# Fitting an antibody to the KilA-N domain

How does an antibody grip a surface where charged, polar and oily side chains lie side by side? Each polar group it buries gives up water and needs a replacement partner, while hydrophobic groups need a matching shape. That is the problem posed by the KilA-N domain of protein kilA from Escherichia phage P1.

The target sequence: STTLPVICGVEITTDRAGRYNLNALHRASGLGAHKAPAQWLRTLSAKQLIEELEKETMQNCIVSFEGRGGGTFAHELLAVEYAGWISPAFRLKVNQTFIDY

Our starting antibody Fv: VH: EVQLLESGGGLVQPGGSLRLSCAASGFSLRDYLLSWVRQAPGKGLEWVSSILIIRDATYYADSVKGRFTISRDNSKNTLYLQMNSLRAEDTAVYYCARGDIPRGLVKAPDPVWGQGTTVTVSS VL: QAVLTQPASLSASPGASASLTCTLRSGLSVGGYIIYWYQQKPGSPPQYLLRYKSDSVKQQGSGVPSRFSGSKDASANAGILLISGLQSEDEADYYCMIDGPYSEVFGGGTKLTVL

All structures and binding outcomes here are computed rather than measured, and may be mistaken. H: and L: mark the antibody's heavy and light chains, each numbered sequentially; unprefixed residues belong to the target. Each mutant builds on the running best, which changes only when beaten.

## 1. Acids and a tyrosine

H:Leu33 and H:Ser50 contact Arg16, H:Ile101's backbone hydrogen-bonds to Gln59, and L:Tyr102 touches Asp15. Give me a call on H:Leu33Glu, H:Ser50Glu, H:Ile101Tyr and L:Tyr102Asp: keep, cut, or indifferent?

Indifferent; predicted binding is flat. H:Glu50 gains a salt bridge to Arg16, perhaps offset by lost packing at H:33 and L:102.

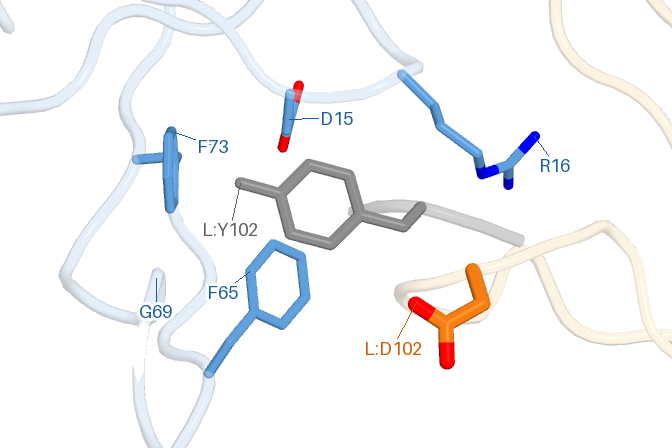
L:Tyr102Asp near Asp15 and Arg16, with the old side chain gray, the new orange and target residues blue. These views use one predicted model apiece and draw its polar contacts as dashes; the text counts only contacts that most of the models share.

## 2. A CDR-H3 proline

H:Pro102 rests against Ala17. Could H:Pro102Val cost the binder some grip?

No, the modelled grip stays as before. Valine only grazes Ala17, apparently adding little here.

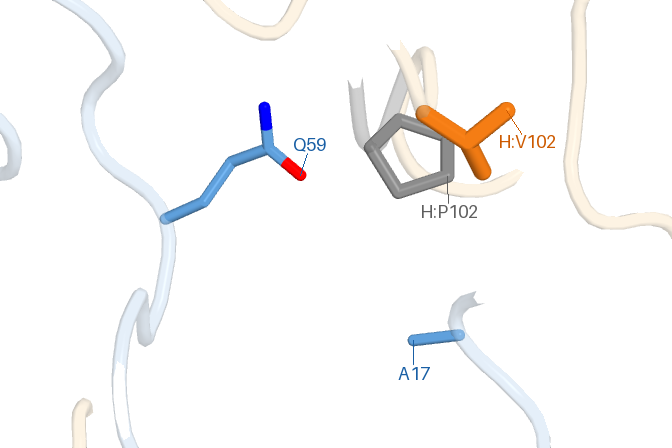
H:Pro102Val beside Ala17 and Gln59.

## 3. Facing Gln59

H:Asp100 lies against Gln59. If we dropped H:Asp100Thr from the panel, would we miss a better binder?

Yes; it is predicted to bind better and becomes the running best. Threonine hydrogen-bonds to Gln59, and H:Pro102 now reaches Arg19 and Gln59. A neutral hydroxyl is probably cheaper to bury than a carboxylate.

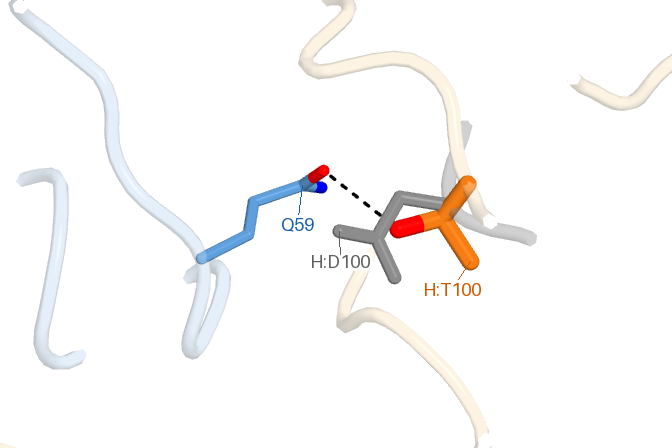
H:Asp100Thr beside Gln59.

## 4. Rearranging aromatics

H:Leu52 touches Arg16 and Ala17, and L:Tyr102 touches Asp15 and Phe73; H:Arg103 skims Glu76, and L:Glu104 skims Arg16. Do H:Leu52Tyr, H:Arg103His, L:Tyr102Gln and L:Glu104Trp improve binding?

No; computed binding is neither better nor worse. Histidine hydrogen-bonds to Glu76, possibly compensating for a new tyrosine and tryptophan that find no lasting partner.

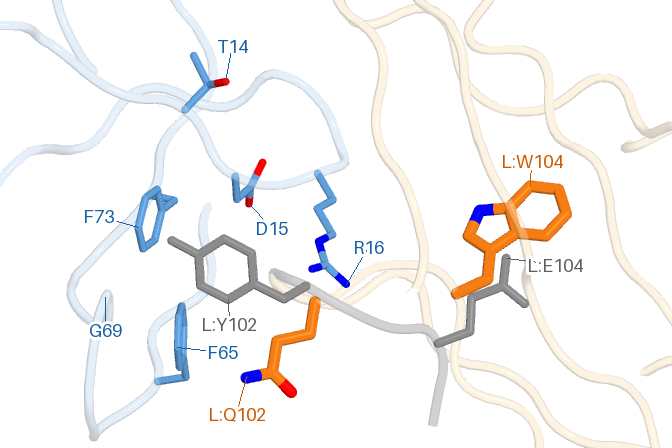
L:Tyr102Gln and L:Glu104Trp near Asp15, Arg16 and Phe65.

## 5. Reshaping hydrophobic contacts

H:Leu33, H:Leu52 and H:Pro102 all meet Ala17, while L:Ile34 meets Gln59 and Asn60. What is your call on H:Leu33Asp, H:Leu52Val, H:Pro102Ile and L:Ile34Leu?

Cut; predicted binding worsens sharply. H:Asp33 disengages, H:Ile102 loses proline's packing, and L:Leu34 holds Asn60 only through a backbone hydrogen bond. Lost packing may be responsible, but no mutation is isolated.

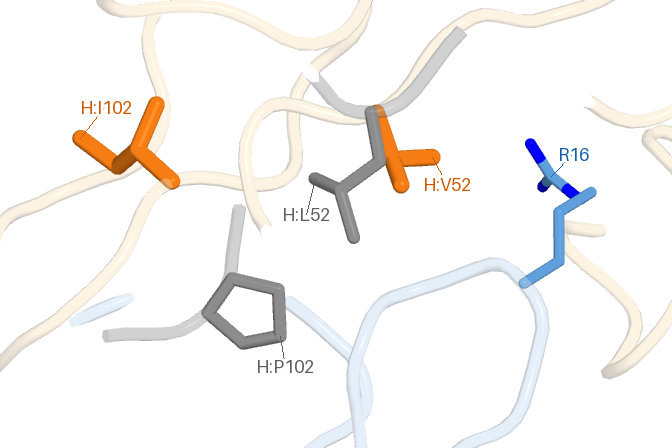
H:Pro102Ile and H:Leu52Val near Arg16, with the old binder laid onto the new pose.

## 6. Across three loops

H:Arg55 contacts Leu4 and Tyr20, and H:Pro102 contacts Ala17, Arg19 and Gln59; H:Val106 brushes Thr57, and L:Leu28 brushes Ser64. Could H:Arg55Leu, H:Pro102Val, H:Val106His and L:Leu28Asn loosen the grip?

No, the modelled grip tightens slightly, giving a new running best. H:Leu55 lies against Leu4 and Thr14. H:Val102 now pairs its backbone with Ala17's and also reaches Cys61 and His75. It managed neither in mutant 2, so its surroundings seem to matter.

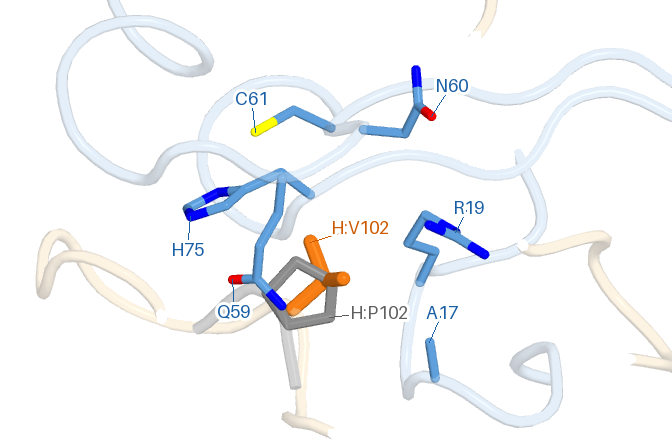
H:Pro102Val among Ala17, Arg19, Gln59, Cys61 and His75.

## 7. Loop flexibility

H:Val102 pairs with Ala17, and H:Gly104's backbone bonds to His75 and Glu76; H:Ile54 grazes Thr2, and L:Asn28 grazes Phe65. Would skipping H:Ile54Ser, H:Val102Pro, H:Gly104Arg and L:Asn28Leu mean missing a better binder?

No; predicted binding declines. Arginine preserves glycine's backbone bonds, whereas proline loses the Ala17 pairing and the Cys61 and His75 contacts, making it the likelier cause.

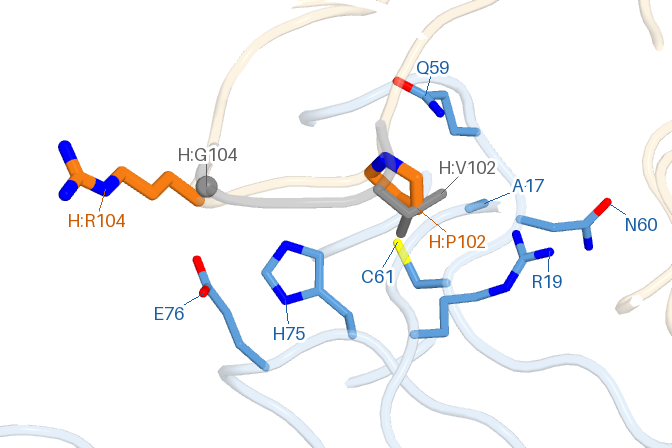
H:Val102Pro and H:Gly104Arg near Ala17, His75 and Glu76.

## 8. Larger rings and an amide

H:Val102 sits against Cys61 and His75, L:Ser56 hydrogen-bonds to Glu51, L:Tyr102 touches Phe73, and L:Glu104 salt-bridges Arg16. Do H:Val102Asn, L:Ser56Tyr, L:Tyr102Trp and L:Glu104Trp represent an improvement?

No, a large predicted regression. Asparagine loses valine's packing, and both the Glu51 bond and that salt bridge disappear. Any of these losses could contribute.

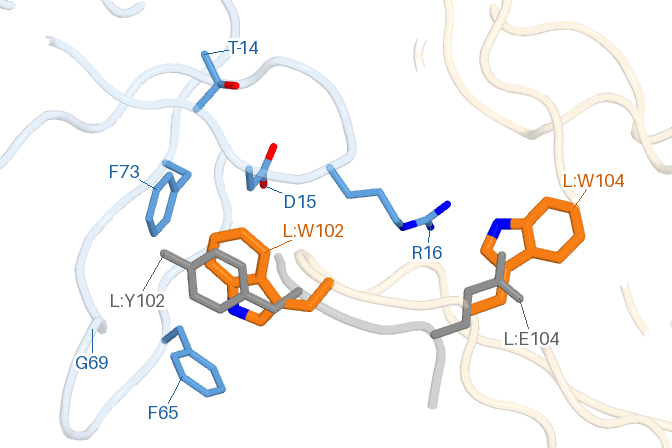
L:Tyr102Trp and L:Glu104Trp near Asp15, Arg16 and Phe73.

## 9. Moving a positive charge

H:Leu52 touches Arg16, H:Lys107 touches Met58, and H:Ala108 and L:Ile34 touch Gln59. Keep, cut, or indifferent for H:Leu52Lys, H:Lys107Met, H:Ala108Tyr and L:Ile34Leu?

Cut; computed binding is far worse. Those contacts survive, and lysine even adds hydrogen bonds to Thr14 and Asp15, so they explain little. Placing a positive charge beside Arg16 is one possible cost.

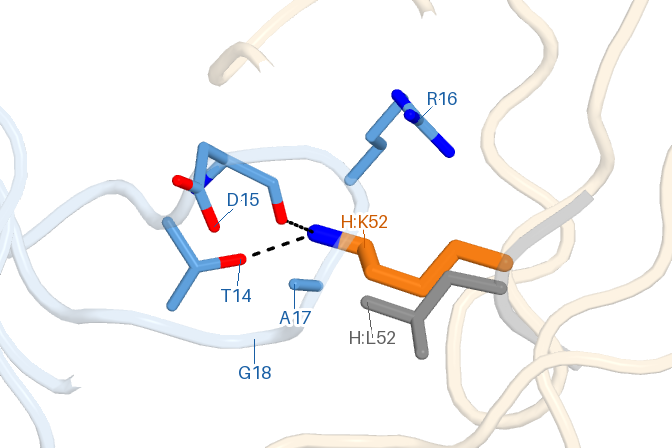
H:Leu52Lys beside Thr14, Asp15 and Arg16.

## 10. Opposite Thr57

H:Ala108 pairs backbones with Thr57 and touches Gln59. Could H:Ala108Pro cost some grip?

Yes, the modelled grip loosens. Gln59 packing remains, but the Thr57 bond vanishes, plausibly because proline has no amide hydrogen and restricts the backbone.

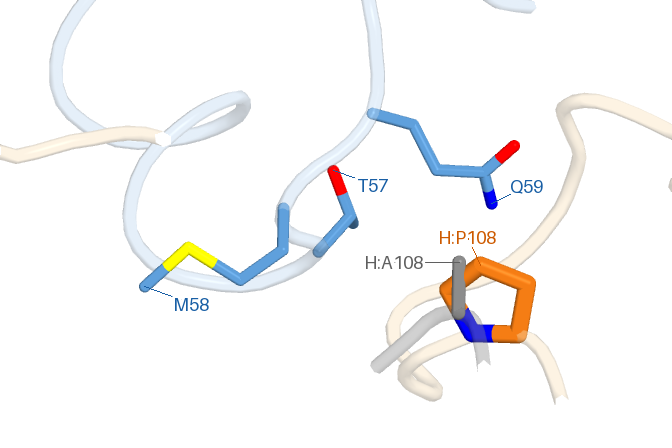
H:Ala108Pro beside Thr57, Met58 and Gln59.

## 11. Around Arg16

Arg16 leans on H:Leu33, salt-bridges L:Asp99 and hydrogen-bonds to L:Gly100's backbone. Suppose we drop H:Leu33Val, L:Asp99Glu and L:Gly100Leu: do we miss a better binder?

Yes, a slightly better one by prediction, and our new running best. Valine still touches Arg16, glutamate bridges Arg16 and Arg19, and leucine trades glycine's bond for packing against Phe65. Either new contact might help, though aspartate also reaches Arg19 in the starting design.

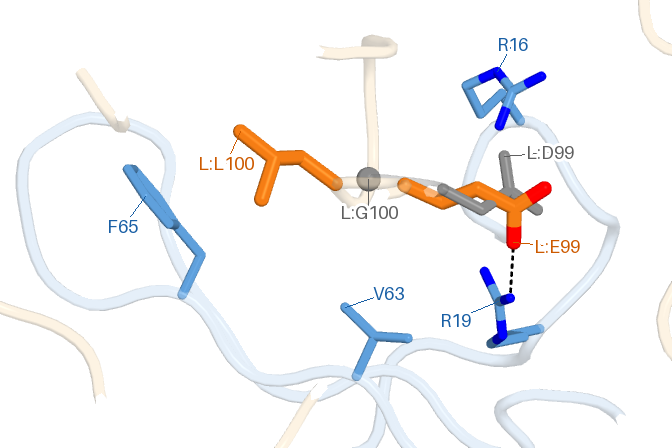
L:Asp99Glu and L:Gly100Leu near Arg16, Arg19 and Phe65.

## 12. One aromatic for another

L:Tyr102 rests on Asp15 and Phe73. Does L:Tyr102Trp improve binding?

No; predicted binding is about the same. Tryptophan keeps both contacts and bonds to Gly69's backbone, suggesting that either ring serves.

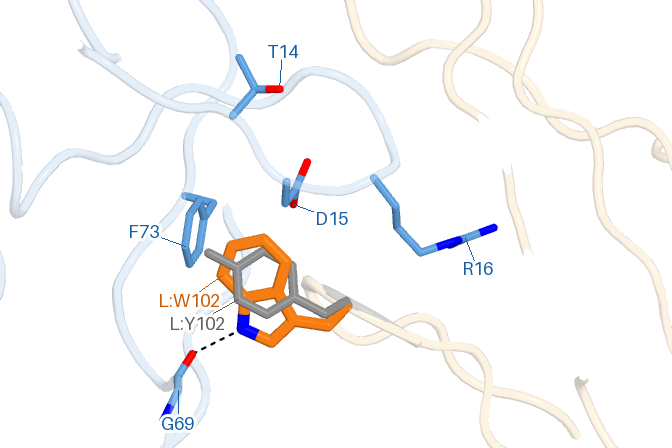
L:Tyr102Trp near Asp15, Gly69 and Phe73.

## 13. Heavy-chain size and charge

H:Leu34 has no lasting target contact, H:Thr100 now only grazes Ala17 and Gln59, and H:Val102 nestles against Ala17. Your call on H:Leu34Met, H:Thr100Asp and H:Val102Leu?

Cut; computed binding worsens. Leucine retains the backbone bond to Ala17 but loses its packing there. Aspartate again meets Gln59, reversing mutant 3 and probably contributing to the decline.

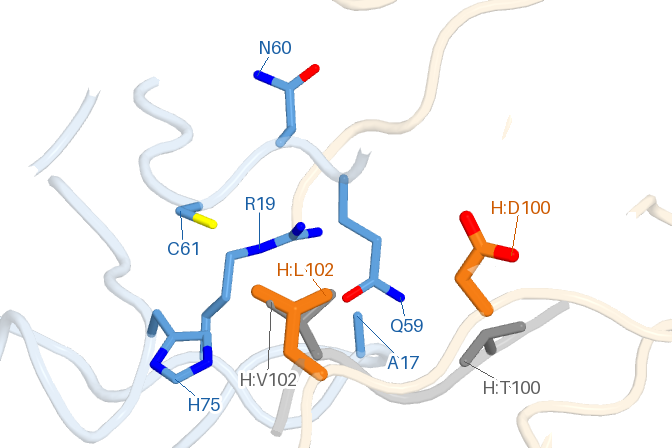
H:Val102Leu and H:Thr100Asp near Ala17, Gln59 and His75.

## 14. Polar replacements

L:Pro101 lies against Asp15, Val63, Phe65 and Phe73 and pairs backbones with Arg16. H:Leu105 touches Leu77, H:Ser35 skims Arg16, and L:Gly27 skims Glu66. Could H:Ser35Gln, H:Leu105Thr, L:Gly27His and L:Pro101Asp weaken the grip?

Yes, the predicted grip loosens greatly. All the replacements make only glancing contact. I suspect L:Asp101 most, since it abandons proline's contacts and brings charge to a largely oily patch, but it is never tested alone.

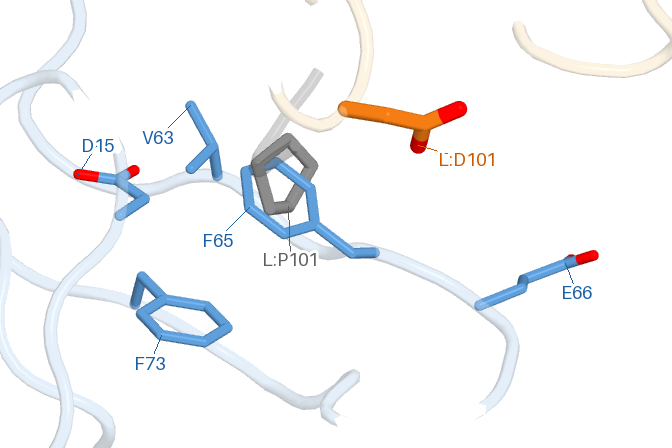
L:Pro101Asp near Asp15, Val63, Phe65 and Phe73.

## 15. Opposite Leu77

H:Leu105 leans on Leu77. Would leaving out H:Leu105Ala mean missing a better binder?

No, it is predicted to bind about the same. Alanine gives up Leu77 and merely brushes Glu56 and Thr57, so that packing appears dispensable.

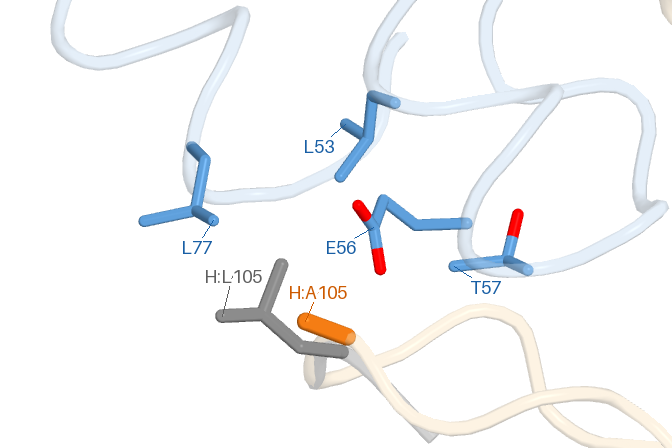
H:Leu105Ala near Glu56, Thr57 and Leu77.

## 16. Opposite Phe65

L:Leu100 touches Phe65. Is L:Leu100Gln an improvement?

No; modelled binding is neither better nor worse. Glutamine leaves Phe65 and grazes Arg16, which suggests that leucine's packing alone does not explain mutant 11.

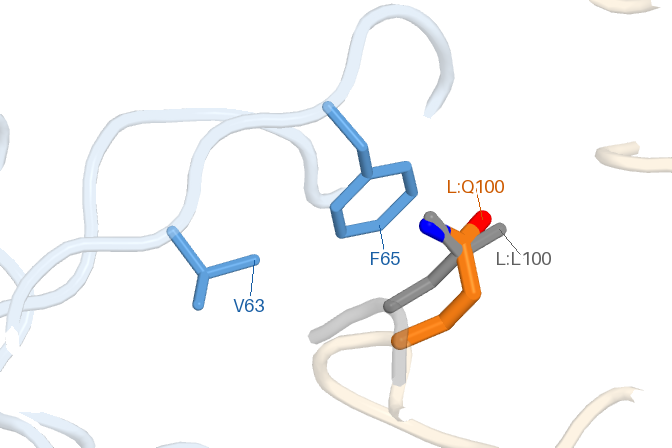
L:Leu100Gln near Val63 and Phe65.

## 17. Revisiting starting residues

H:Val102 pairs with Ala17, L:Asn28 touches Phe65, and L:Glu99 bridges Arg16 and Arg19. Keep, cut, or indifferent for H:Val102Pro, L:Asn28Leu and L:Glu99Asp?

Cut; predicted binding worsens. Both light-chain replacements preserve their contacts, while proline scarcely reaches the target, pointing toward H:102.

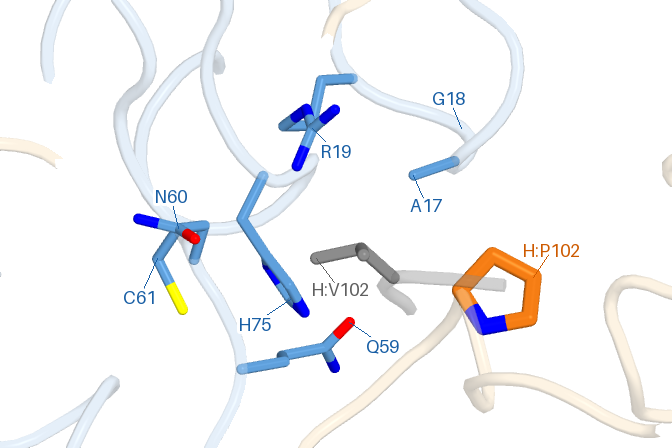
H:Val102Pro near Ala17, Gly18 and His75.

## 18. H:102 by itself

H:Val102 fits among Ala17, Arg19, Gln59, Cys61 and His75. Could H:Val102Pro alone cost some grip?

Yes, the computed grip loosens. Proline loses Cys61 and the Ala17 backbone bond, probably for want of an amide hydrogen. Valine's predicted advantage is now isolated, although mutant 2 shows that it depends on the surrounding sequence.

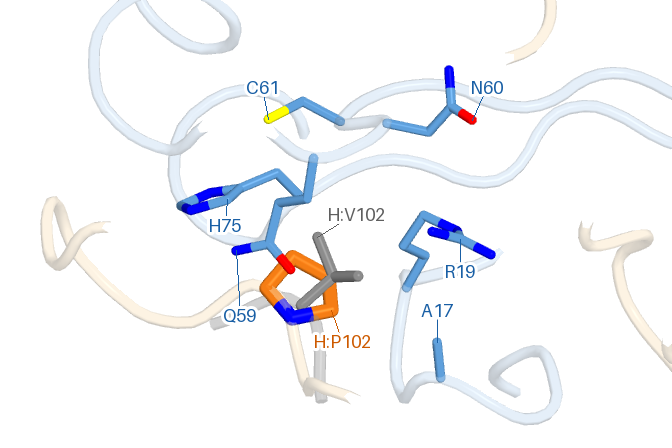
H:Val102Pro among Ala17, Arg19, Gln59, Cys61 and His75.

## What this target wants

The overall best is mutant 11, predicted to bind far better than the start. It carries H:Leu33Val, H:Arg55Leu, H:Asp100Thr, H:Pro102Val, H:Val106His, L:Leu28Asn, L:Asp99Glu and L:Gly100Leu.

Its sequence: VH: EVQLLESGGGLVQPGGSLRLSCAASGFSLRDYVLSWVRQAPGKGLEWVSSILIILDATYYADSVKGRFTISRDNSKNTLYLQMNSLRAEDTAVYYCARGTIVRGLHKAPDPVWGQGTTVTVSS VL: QAVLTQPASLSASPGASASLTCTLRSGNSVGGYIIYWYQQKPGSPPQYLLRYKSDSVKQQGSGVPSRFSGSKDASANAGILLISGLQSEDEADYYCMIELPYSEVFGGGTKLTVL

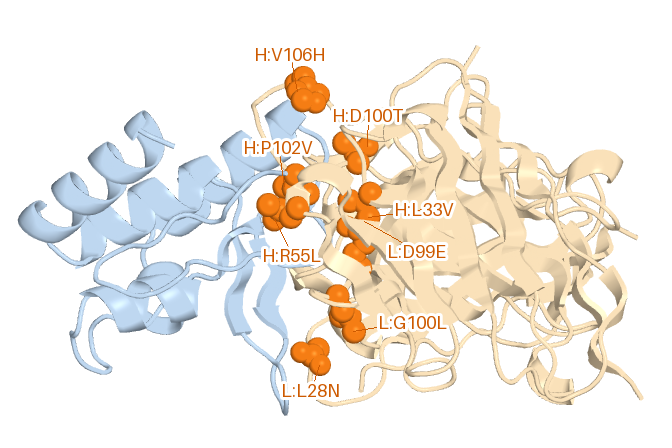
The final complex, with the target pale blue, the binder pale orange and side chains that differ from the start as orange spheres.

The predictions favor a CDR-H3 whose backbone can hydrogen-bond to Ala17, Thr57, His75 and Glu76. Single mutations support threonine over aspartate at H:100, alanine over proline at H:108 and, in the final setting, valine over proline at H:102.

Combined mutations give more tentative guidance. Around Arg16 and Arg19, the predictions favor acids at L:99 and L:104, with aliphatic side chains at H:33 and H:52. They also favor proline at L:101 against Val63, Phe65 and Phe73. By contrast, H:105 tolerates alanine, L:100 glutamine and L:102 tryptophan.

To preserve predicted binding, avoid proline at H:102 and H:108, and be wary of asparagine at H:102, positive charge beside Arg16 and an acid on the phenylalanine patch.